# Antibody variants against a phage ABA sandwich domain

## The starting interface

The target was a phage ABA sandwich domain-containing protein from Burkholderiales, possibly a single domain of it. The binder was an antibody Fv with heavy (HC) and light (LC) chains. All structures and binding effects described here were predicted by computation, and none was measured.

Target: MSAPTDRELLELAAKAVGIVGEYRTAHQAYGDQFVDGIDTGARFWWNPLADVGDRYRLAQTLGMNIDFADCFVWKRTPTGVIQEFWGADYAGDDDAHAIVRLAAEIGLTQ

Starting design: VH: QVQLVQSGAEVKKPGASVKVSCKASGYTFTHFAMHWVRQAPGQGLEWIGKIYATFGEAHFNQKFEDRATLTVDRSTSTVYMELSSLRSEDTAVYYCAKSDLGILAYWGQGTTVTVSS VL: DIQMTQSPSSLSASVGDRVTITCRTSGNARNRLAWYQQKPGKAPKLLIYNADSLEDAVPSRFSGSGSGTDYTLTISSLQPEDFATYYCQHYGSSRPTFGGGTKVEIK

A model of the two together, with the target as the first chain:
Amino acid sequence: MSAPTDRELLELAAKAVGIVGEYRTAHQAYGDQFVDGIDTGARFWWNPLADVGDRYRLAQTLGMNIDFADCFVWKRTPTGVIQEFWGADYAGDDDAHAIVRLAAEIGLTQ
Amino acid sequence: QVQLVQSGAEVKKPGASVKVSCKASGYTFTHFAMHWVRQAPGQGLEWIGKIYATFGEAHFNQKFEDRATLTVDRSTSTVYMELSSLRSEDTAVYYCAKSDLGILAYWGQGTTVTVSS
Amino acid sequence: DIQMTQSPSSLSASVGDRVTITCRTSGNARNRLAWYQQKPGKAPKLLIYNADSLEDAVPSRFSGSGSGTDYTLTISSLQPEDFATYYCQHYGSSRPTFGGGTKVEIK
Repeated sequence: MSAPTDRELLELAAKAVGIVGEYRTAHQAYGDQFVDGIDTGARFWWNPLADVGDRYRLAQTLGMNIDFADCFVWKRTPTGVIQEFWGADYAGDDDAHAIVRLAAEIGLTQ
Repeated sequence: QVQLVQSGAEVKKPGASVKVSCKASGYTFTHFAMHWVRQAPGQGLEWIGKIYATFGEAHFNQKFEDRATLTVDRSTSTVYMELSSLRSEDTAVYYCAKSDLGILAYWGQGTTVTVSS
Repeated sequence: DIQMTQSPSSLSASVGDRVTITCRTSGNARNRLAWYQQKPGKAPKLLIYNADSLEDAVPSRFSGSGSGTDYTLTISSLQPEDFATYYCQHYGSSRPTFGGGTKVEIK
């Protein structure tokens, strides 16, 4: 079993926050699109891996705990922790992937 | 009560592989990473890697990256650690341990792997 | 990765002694440090987490202290069951790292 693709992560993260749309790649080009993402009908596709605004709203909506110093994210529920994730587990020591990975975990359990 | 139960001791020859199981109970299996740590005779604790159960995504100490494989069977709440191309220095007790925010509060009983000609 | 330097590597002590074991980290561990006790043939047992928080059912003679790069495990009055090897562990990154261990032996 292998790590989820960016597409899988985005689809599950969208599910976690109730965003509806199809995943599109940039070379399927719609005007000025420059990154892959969920096509919600908006001018720019939704992609919290690439867009800081999408990422902040995702984390805020899901009530994430974020330690920016260590690139470490987690969410606590009444019954425990929903999985911690670390930026260092992803290429580039990437807090974007840690945040979206946690959102995907939440989306999978919905 | 969290319980981690590992498979029994193994004796292997150099060049072989070993696969150790760790069956988990008492918690939501997919909510916590499982770590593998080994301890050679008279030596300290050495981290091998971890696996997130939902997708089976694994992360390794670079030392083991080309020889170690971690897999998960969610239906039985079991994690497997396989180490290939065994050498005598791989003789150790292998532990699984449950993570909670990085703290390893629950450990399996350990599995002794002996590599000798 | 934060490297852990644990000292001493071994010590001899008598029942009733105050024992201190130190763990120095290569960078600021931000109190994300745990202490474990290990007896021969057994898995490590968690004693202290968050540098100074005592795990449930661990005797109060065990205490942890420190911050930044310097952490200490103290046993205020050593008991016969405390002869074991002790490890520190950093967990403030995706990869846990362990100190080299301190073997506490009866004098």

Numbering is sequential along each chain. Binder residues carry an HC or LC prefix, and unprefixed residues belong to the target.

In the starting design, CDR-H1 lay along a target strand and hydrogen-bonded to Gln83, while CDR-H3 met Glu84 and Trp74. CDR-H2 reached from Asp89 to a helix bearing Arg101, Glu105 and Leu108. LC Arg30 and LC Arg32 faced an acidic patch formed by Asp67 and Asp70. Each variant was compared with its parent, the best design up to that point.

## CDR-H3 and the light chain

HC Leu101Trp replaced a leucine that rested against Trp74. Predicted affinity was much lower, and the starting design remained the parent. The variant had no reliable binding pose, so its contacts could not be assessed, but the rigid indole may have been too large for this spot on the sheet.

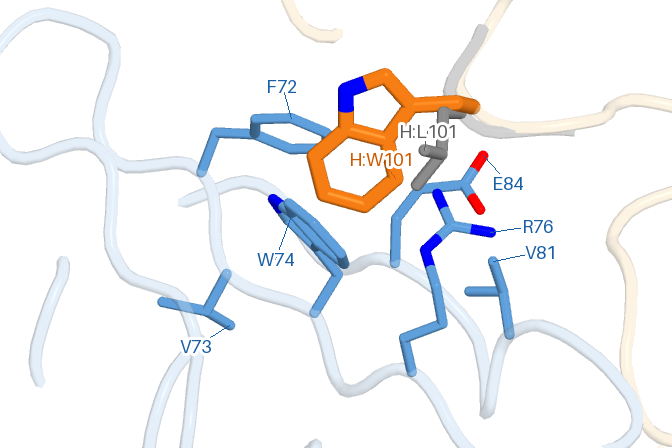
HC Leu101Trp overlaid on the parent's pose near target Phe72, Trp74 and Glu84, with the old side chain in gray, the new one in orange and target residues in blue. In every panel, a dashed line is a polar contact in that particular model; the description keeps to bonds found in a majority of the models.

LC Arg32Tyr changed a residue that formed salt bridges with Asp67 and Asp70 and lay against Phe72. Computed binding fell sharply, and the mutation was dropped. Again the binder could not be placed with confidence. Possible causes were the loss of positive charge beside the aspartates, a poor fit for the ring, or both.

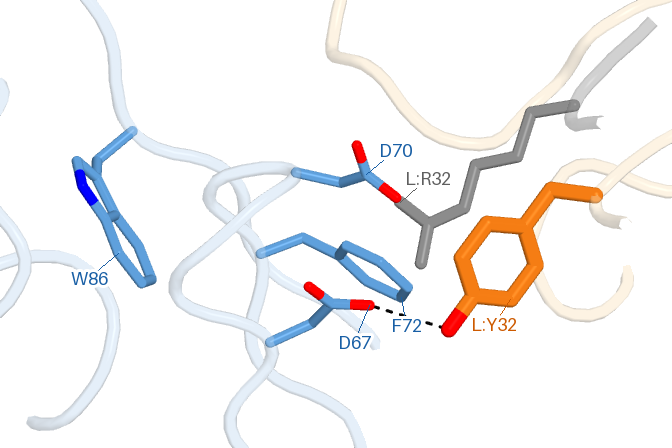
LC Arg32Tyr with target Asp67, Asp70 and Phe72.

LC Ser94Leu altered a CDR-L3 serine that touched Trp86 and hydrogen-bonded to Asp89. The calculation strongly disfavored it, leaving the parent unchanged. No dependable pose emerged. Leucine is larger than serine and has no hydroxyl to offer a carboxylate, which probably suited this site poorly.

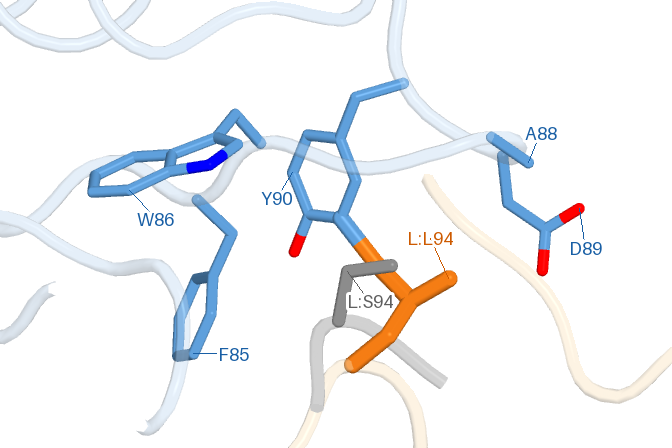
LC Ser94Leu beside target Trp86 and Asp89.

## The helix face and the acidic patch

HC Thr54Val was combined with HC Gly102Arg. The threonine had contacted Glu105 and Leu108, hydrogen-bonding to the former, and the glycine backbone had bonded to Glu84. Predicted affinity was higher, and this variant became the parent.

HC Val54 retained a packing contact with Glu105, while HC Arg102 formed a salt bridge with Asp70 and lay against Phe72. Elsewhere, HC Phe55 gained Ala104, HC Tyr52 lost Gln83 and LC Arg32 lost Phe72. Added positive charge at the acidic patch was a plausible source of the gain, although neither mutation was tested alone.

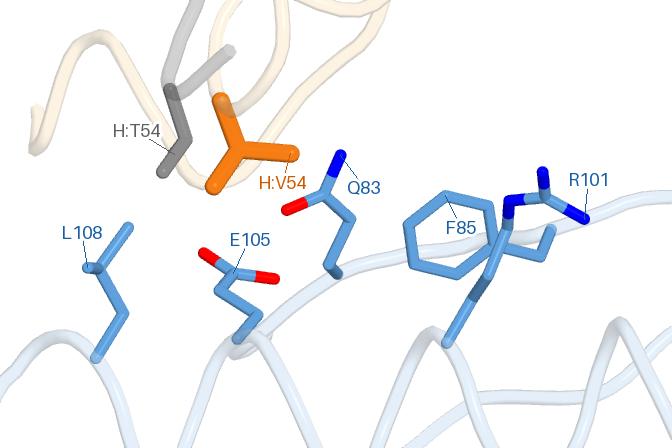
HC Thr54Val with target Phe85, Glu105 and Leu108.

HC Glu57Phe replaced a glutamate that touched Ala3 and Pro4 and paired with target Arg101. Computed binding went down, so the glutamate stayed. The new ring contacted Tyr90 and Arg101, and HC Arg74 reached Met1, but this packing apparently did not make up for the lost salt bridge.

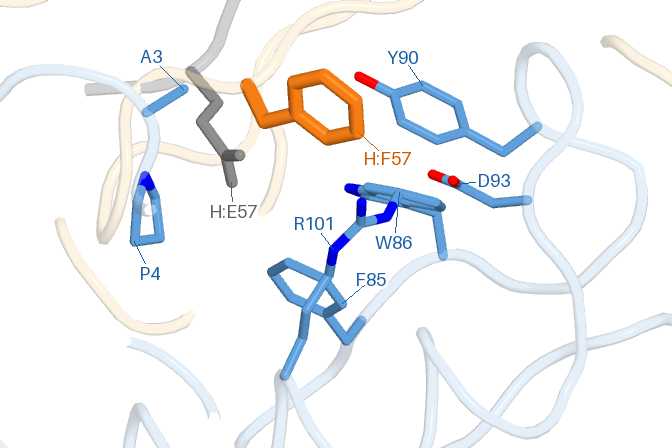
HC Glu57Phe among target Ala3, Pro4, Tyr90 and Arg101.

## The central strand and its flanks

HC His31Leu and LC Ser94Val were introduced together. In the parent, the histidine only grazed Glu84 and Glu105, and the serine sat against Asp89. This variant was expected to be a far weaker binder and was set aside. HC Leu31 contacted Val81, Gln83 and Glu105, while LC Val94 touched Ala88 instead of Asp89. The result with LC Ser94Leu suggested that a nonpolar replacement for the serine was again costly, though the HC mutation may also have contributed.

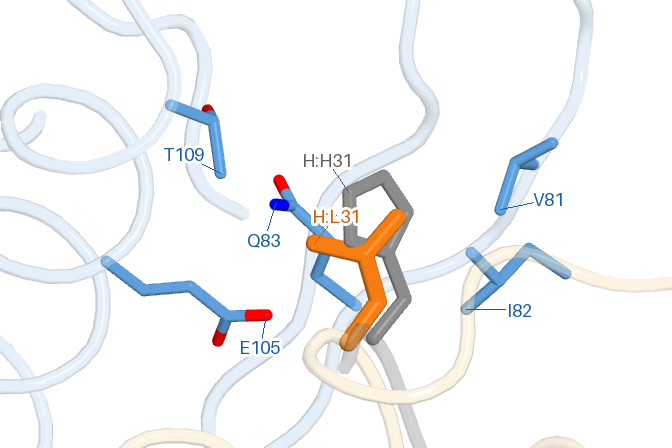
HC His31Leu near target Val81, Gln83 and Glu105.

HC Phe55Trp was paired with LC Arg32Asn. The phenylalanine had nestled against Pro4, Leu12 and Ala104, and the arginine had bridged Asp67 and Asp70. Predicted affinity was essentially unchanged, and the parent was kept.

The tryptophan preserved the earlier contacts and added Leu9, Phe85 and Glu105. LC Asn32 hydrogen-bonded to Asp70, and HC His59 gained a bond to the Asp89 backbone. Broader packing may have offset the lost salt bridges. Alternatively, HC Arg102 may have made the LC charge less important than it was when LC Arg32Tyr was tested.

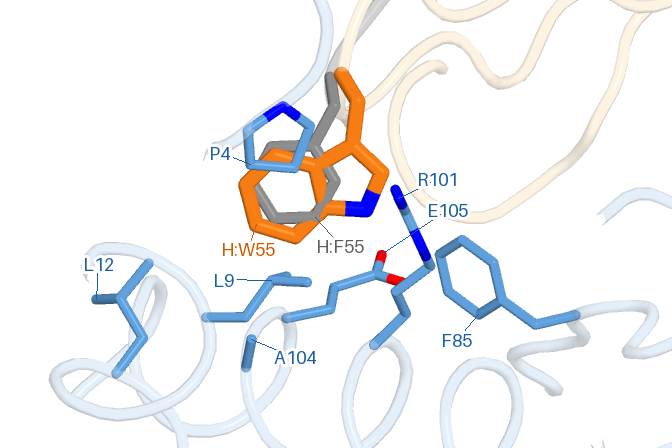
HC Phe55Trp with target Pro4, Leu9, Leu12, Phe85 and Ala104.

HC Glu57Tyr and HC Leu101Tyr changed, respectively, the partner of Ala3, Pro4 and target Arg101 and the leucine lying on Phe72 and Trp74. The pair was disfavored by the calculation and was not carried forward. HC Tyr57 touched only Ala3, whereas HC Tyr101 kept both aromatic neighbors and bonded to Glu84 through its backbone. As with HC Glu57Phe, the missing salt bridge was a likely cost, but a penalty from the ring at HC 101 could not be excluded.

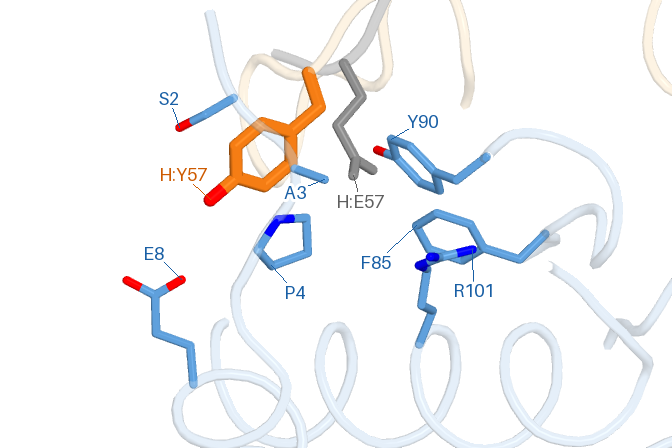
HC Glu57Tyr near target Ala3, Pro4 and Arg101.

## CDR-H2 around Asp89 and Glu105

HC Tyr52Trp enlarged a residue that lay against Asp89 and hydrogen-bonded to it. Computed binding held about level, and the tyrosine was retained. Tryptophan maintained both interactions and also reached Phe72, Gly87 and Ala88. The site appeared to accept either aromatic hydrogen-bond donor, with no evident benefit from the extra surface.

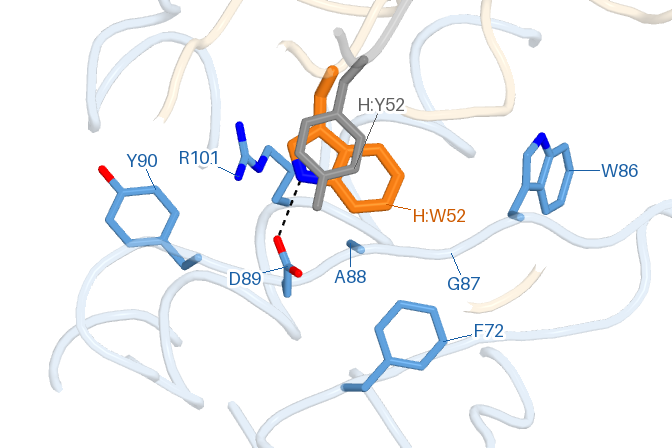
HC Tyr52Trp with target Phe72, Gly87, Ala88 and Asp89.

HC Val54Trp replaced the valine resting on Glu105. Predicted affinity was lower, so valine remained. Despite its size, the tryptophan found no partner beyond Glu105. HC Phe32 gained Phe85 and HC Glu57 lost Ala3, suggesting that the bulk shifted the loops without improving the fit to the helix.

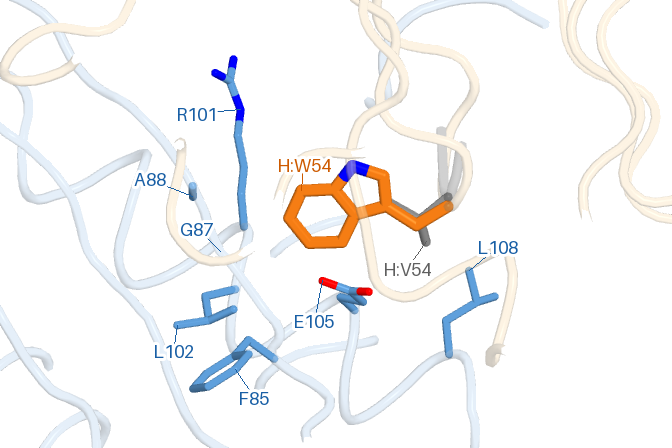
HC Val54Trp beside target Phe85, Glu105 and Leu108.

## CDR-H1 and CDR-H3 along the sheet and helix

HC Thr30Ile was combined with HC Leu101Met. The threonine made only glancing contact with Glu105, and the leucine lay on Phe72 and Trp74. The calculation showed no clear preference, and neither mutation was adopted from this variant. HC Ile30 brushed Glu105 and Thr109, while the flexible methionine reproduced the leucine's contacts. Both changes may have been neutral, or their effects may have canceled.

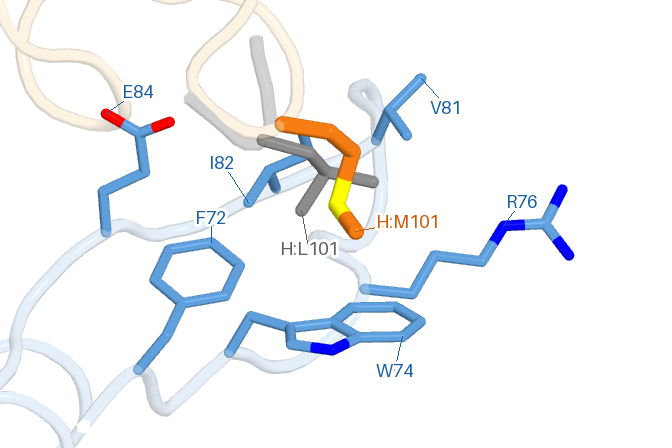
HC Leu101Met with target Phe72 and Trp74.

HC Ala33Ile changed a residue that had no persistent target contact in the parent. Computed binding went up, making this variant the new parent. The isoleucine packed against Glu84. HC His31 gained Gln83, and HC Tyr52 gained Tyr90 and a hydrogen bond to the Trp86 backbone, although HC Phe55 lost Leu12. The branched side chain probably filled spare room over the strand and helped seat its neighbors.

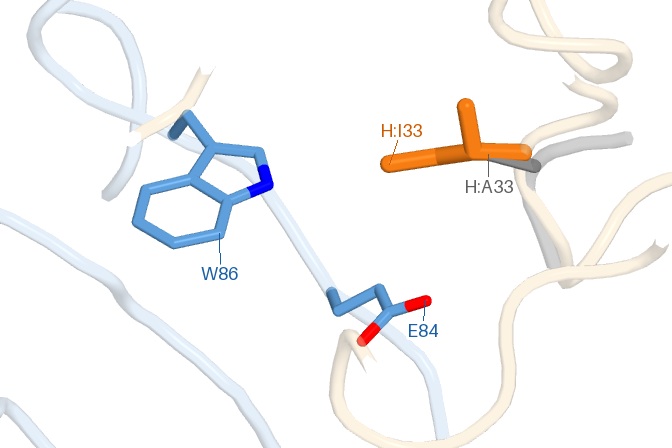
HC Ala33Ile next to target Glu84 and Trp86.

HC Ser99Arg replaced a serine that hydrogen-bonded to Glu84. The variant was expected to be a weaker binder and was discarded. Arginine lay against Glu84 but formed neither that hydrogen bond nor a salt bridge. Although the charges were complementary, the geometry seemed to suit a short donor better.

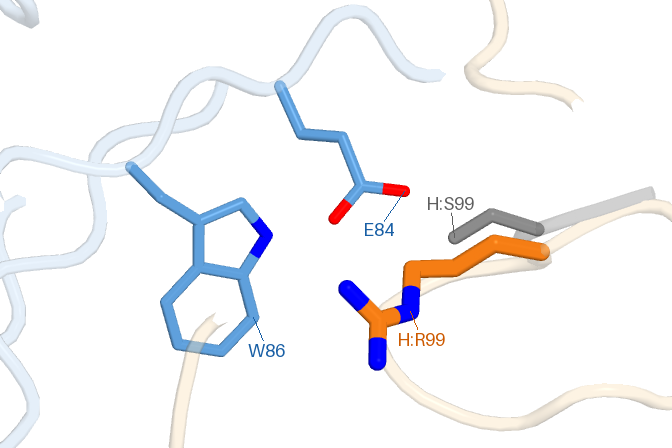
HC Ser99Arg with target Glu84 and Trp86.

HC His31Arg was tested with HC Tyr52Asn. The histidine had touched Val81 and Gln83. The tyrosine had contacted Phe85, Asp89 and Tyr90, with hydrogen bonds to Asp89 and the Trp86 backbone. Predicted affinity was lower, and the parent stood.

HC Arg31 kept the histidine's contacts and added Thr77, but HC Asn52 merely skimmed Phe85 and Glu105. HC Phe55 gained Glu105, while both it and HC Glu57 lost packing with target Arg101, and HC Val54 lost Phe85. Removing the aromatic ring probably loosened CDR-H2, although the two mutations were not separated.

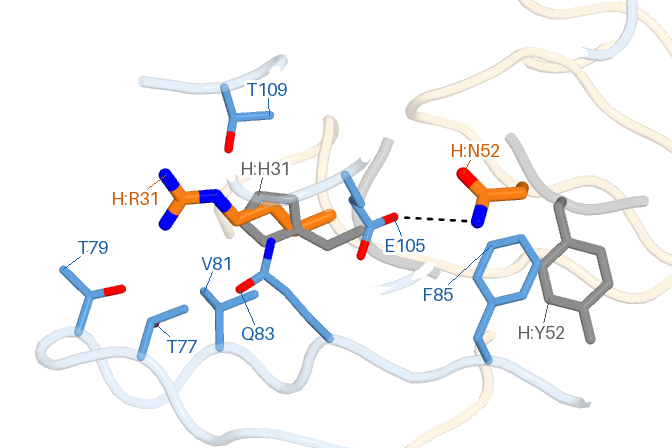
HC His31Arg and HC Tyr52Asn with target Thr77, Val81, Gln83, Phe85 and Glu105.

HC Thr30Ile was then made alone, again replacing a threonine that scarcely reached Glu105. It was favored by the calculation and was carried forward. The isoleucine now packed against Thr109. HC His31 gained Thr77 and a hydrogen bond to Glu105, and HC Phe55 gained Leu9, while HC Tyr52 lost Tyr90. Closer packing against the helix was a likely explanation. The earlier neutral result could have reflected either the accompanying HC Leu101Met or the absence of HC Ile33.

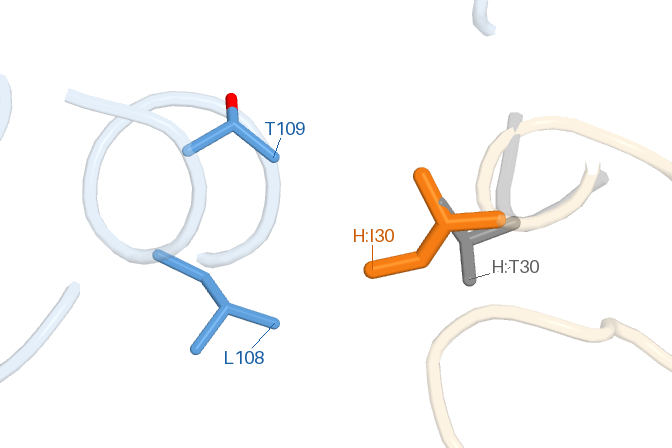
HC Thr30Ile near target Leu108 and Thr109.

## The resulting interface

The best design carried HC Thr30Ile, HC Ala33Ile, HC Thr54Val and HC Gly102Arg, with the LC unchanged. Its predicted affinity was much higher than that of the starting design, and its interface was modelled with confidence.

Final design: VH: QVQLVQSGAEVKKPGASVKVSCKASGYTFIHFIMHWVRQAPGQGLEWIGKIYAVFGEAHFNQKFEDRATLTVDRSTSTVYMELSSLRSEDTAVYYCAKSDLRILAYWGQGTTVTVSS VL: DIQMTQSPSSLSASVGDRVTITCRTSGNARNRLAWYQQKPGKAPKLLIYNADSLEDAVPSRFSGSGSGTDYTLTISSLQPEDFATYYCQHYGSSRPTFGGGTKVEIK

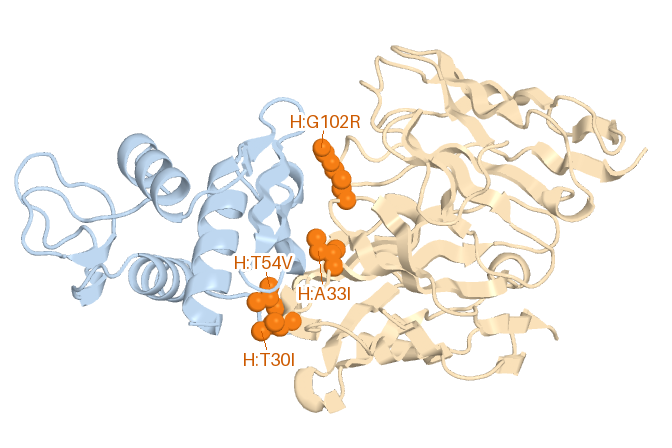
The final complex, with the target in pale blue, the binder in pale orange and the side chains that differ from the start as orange spheres.

The predictions favored a binder that matched the target's charges. HC Arg102, LC Arg30 and LC Arg32 served the Asp67 and Asp70 patch, HC Lys50 paired with Asp89, and HC Glu57 paired with target Arg101. Small hydrogen-bonding side chains were preferred at HC 99 and LC 94, facing Glu84 and Asp89.

For packing, the predictions favored isoleucine at HC 30 and HC 33, against Thr109 and Glu84, a compact residue at HC 54, and an aliphatic one at HC 101 over Phe72 and Trp74. Aromatic rings suited HC 52, as a donor to Asp89, and HC 55, in the nonpolar site around Pro4, Leu9 and Ala104. The changes to avoid, on these calculations, were tryptophan at HC 54 or HC 101, aromatic residues at HC 57, tyrosine at LC 32, arginine at HC 99 and nonpolar replacements for LC Ser94.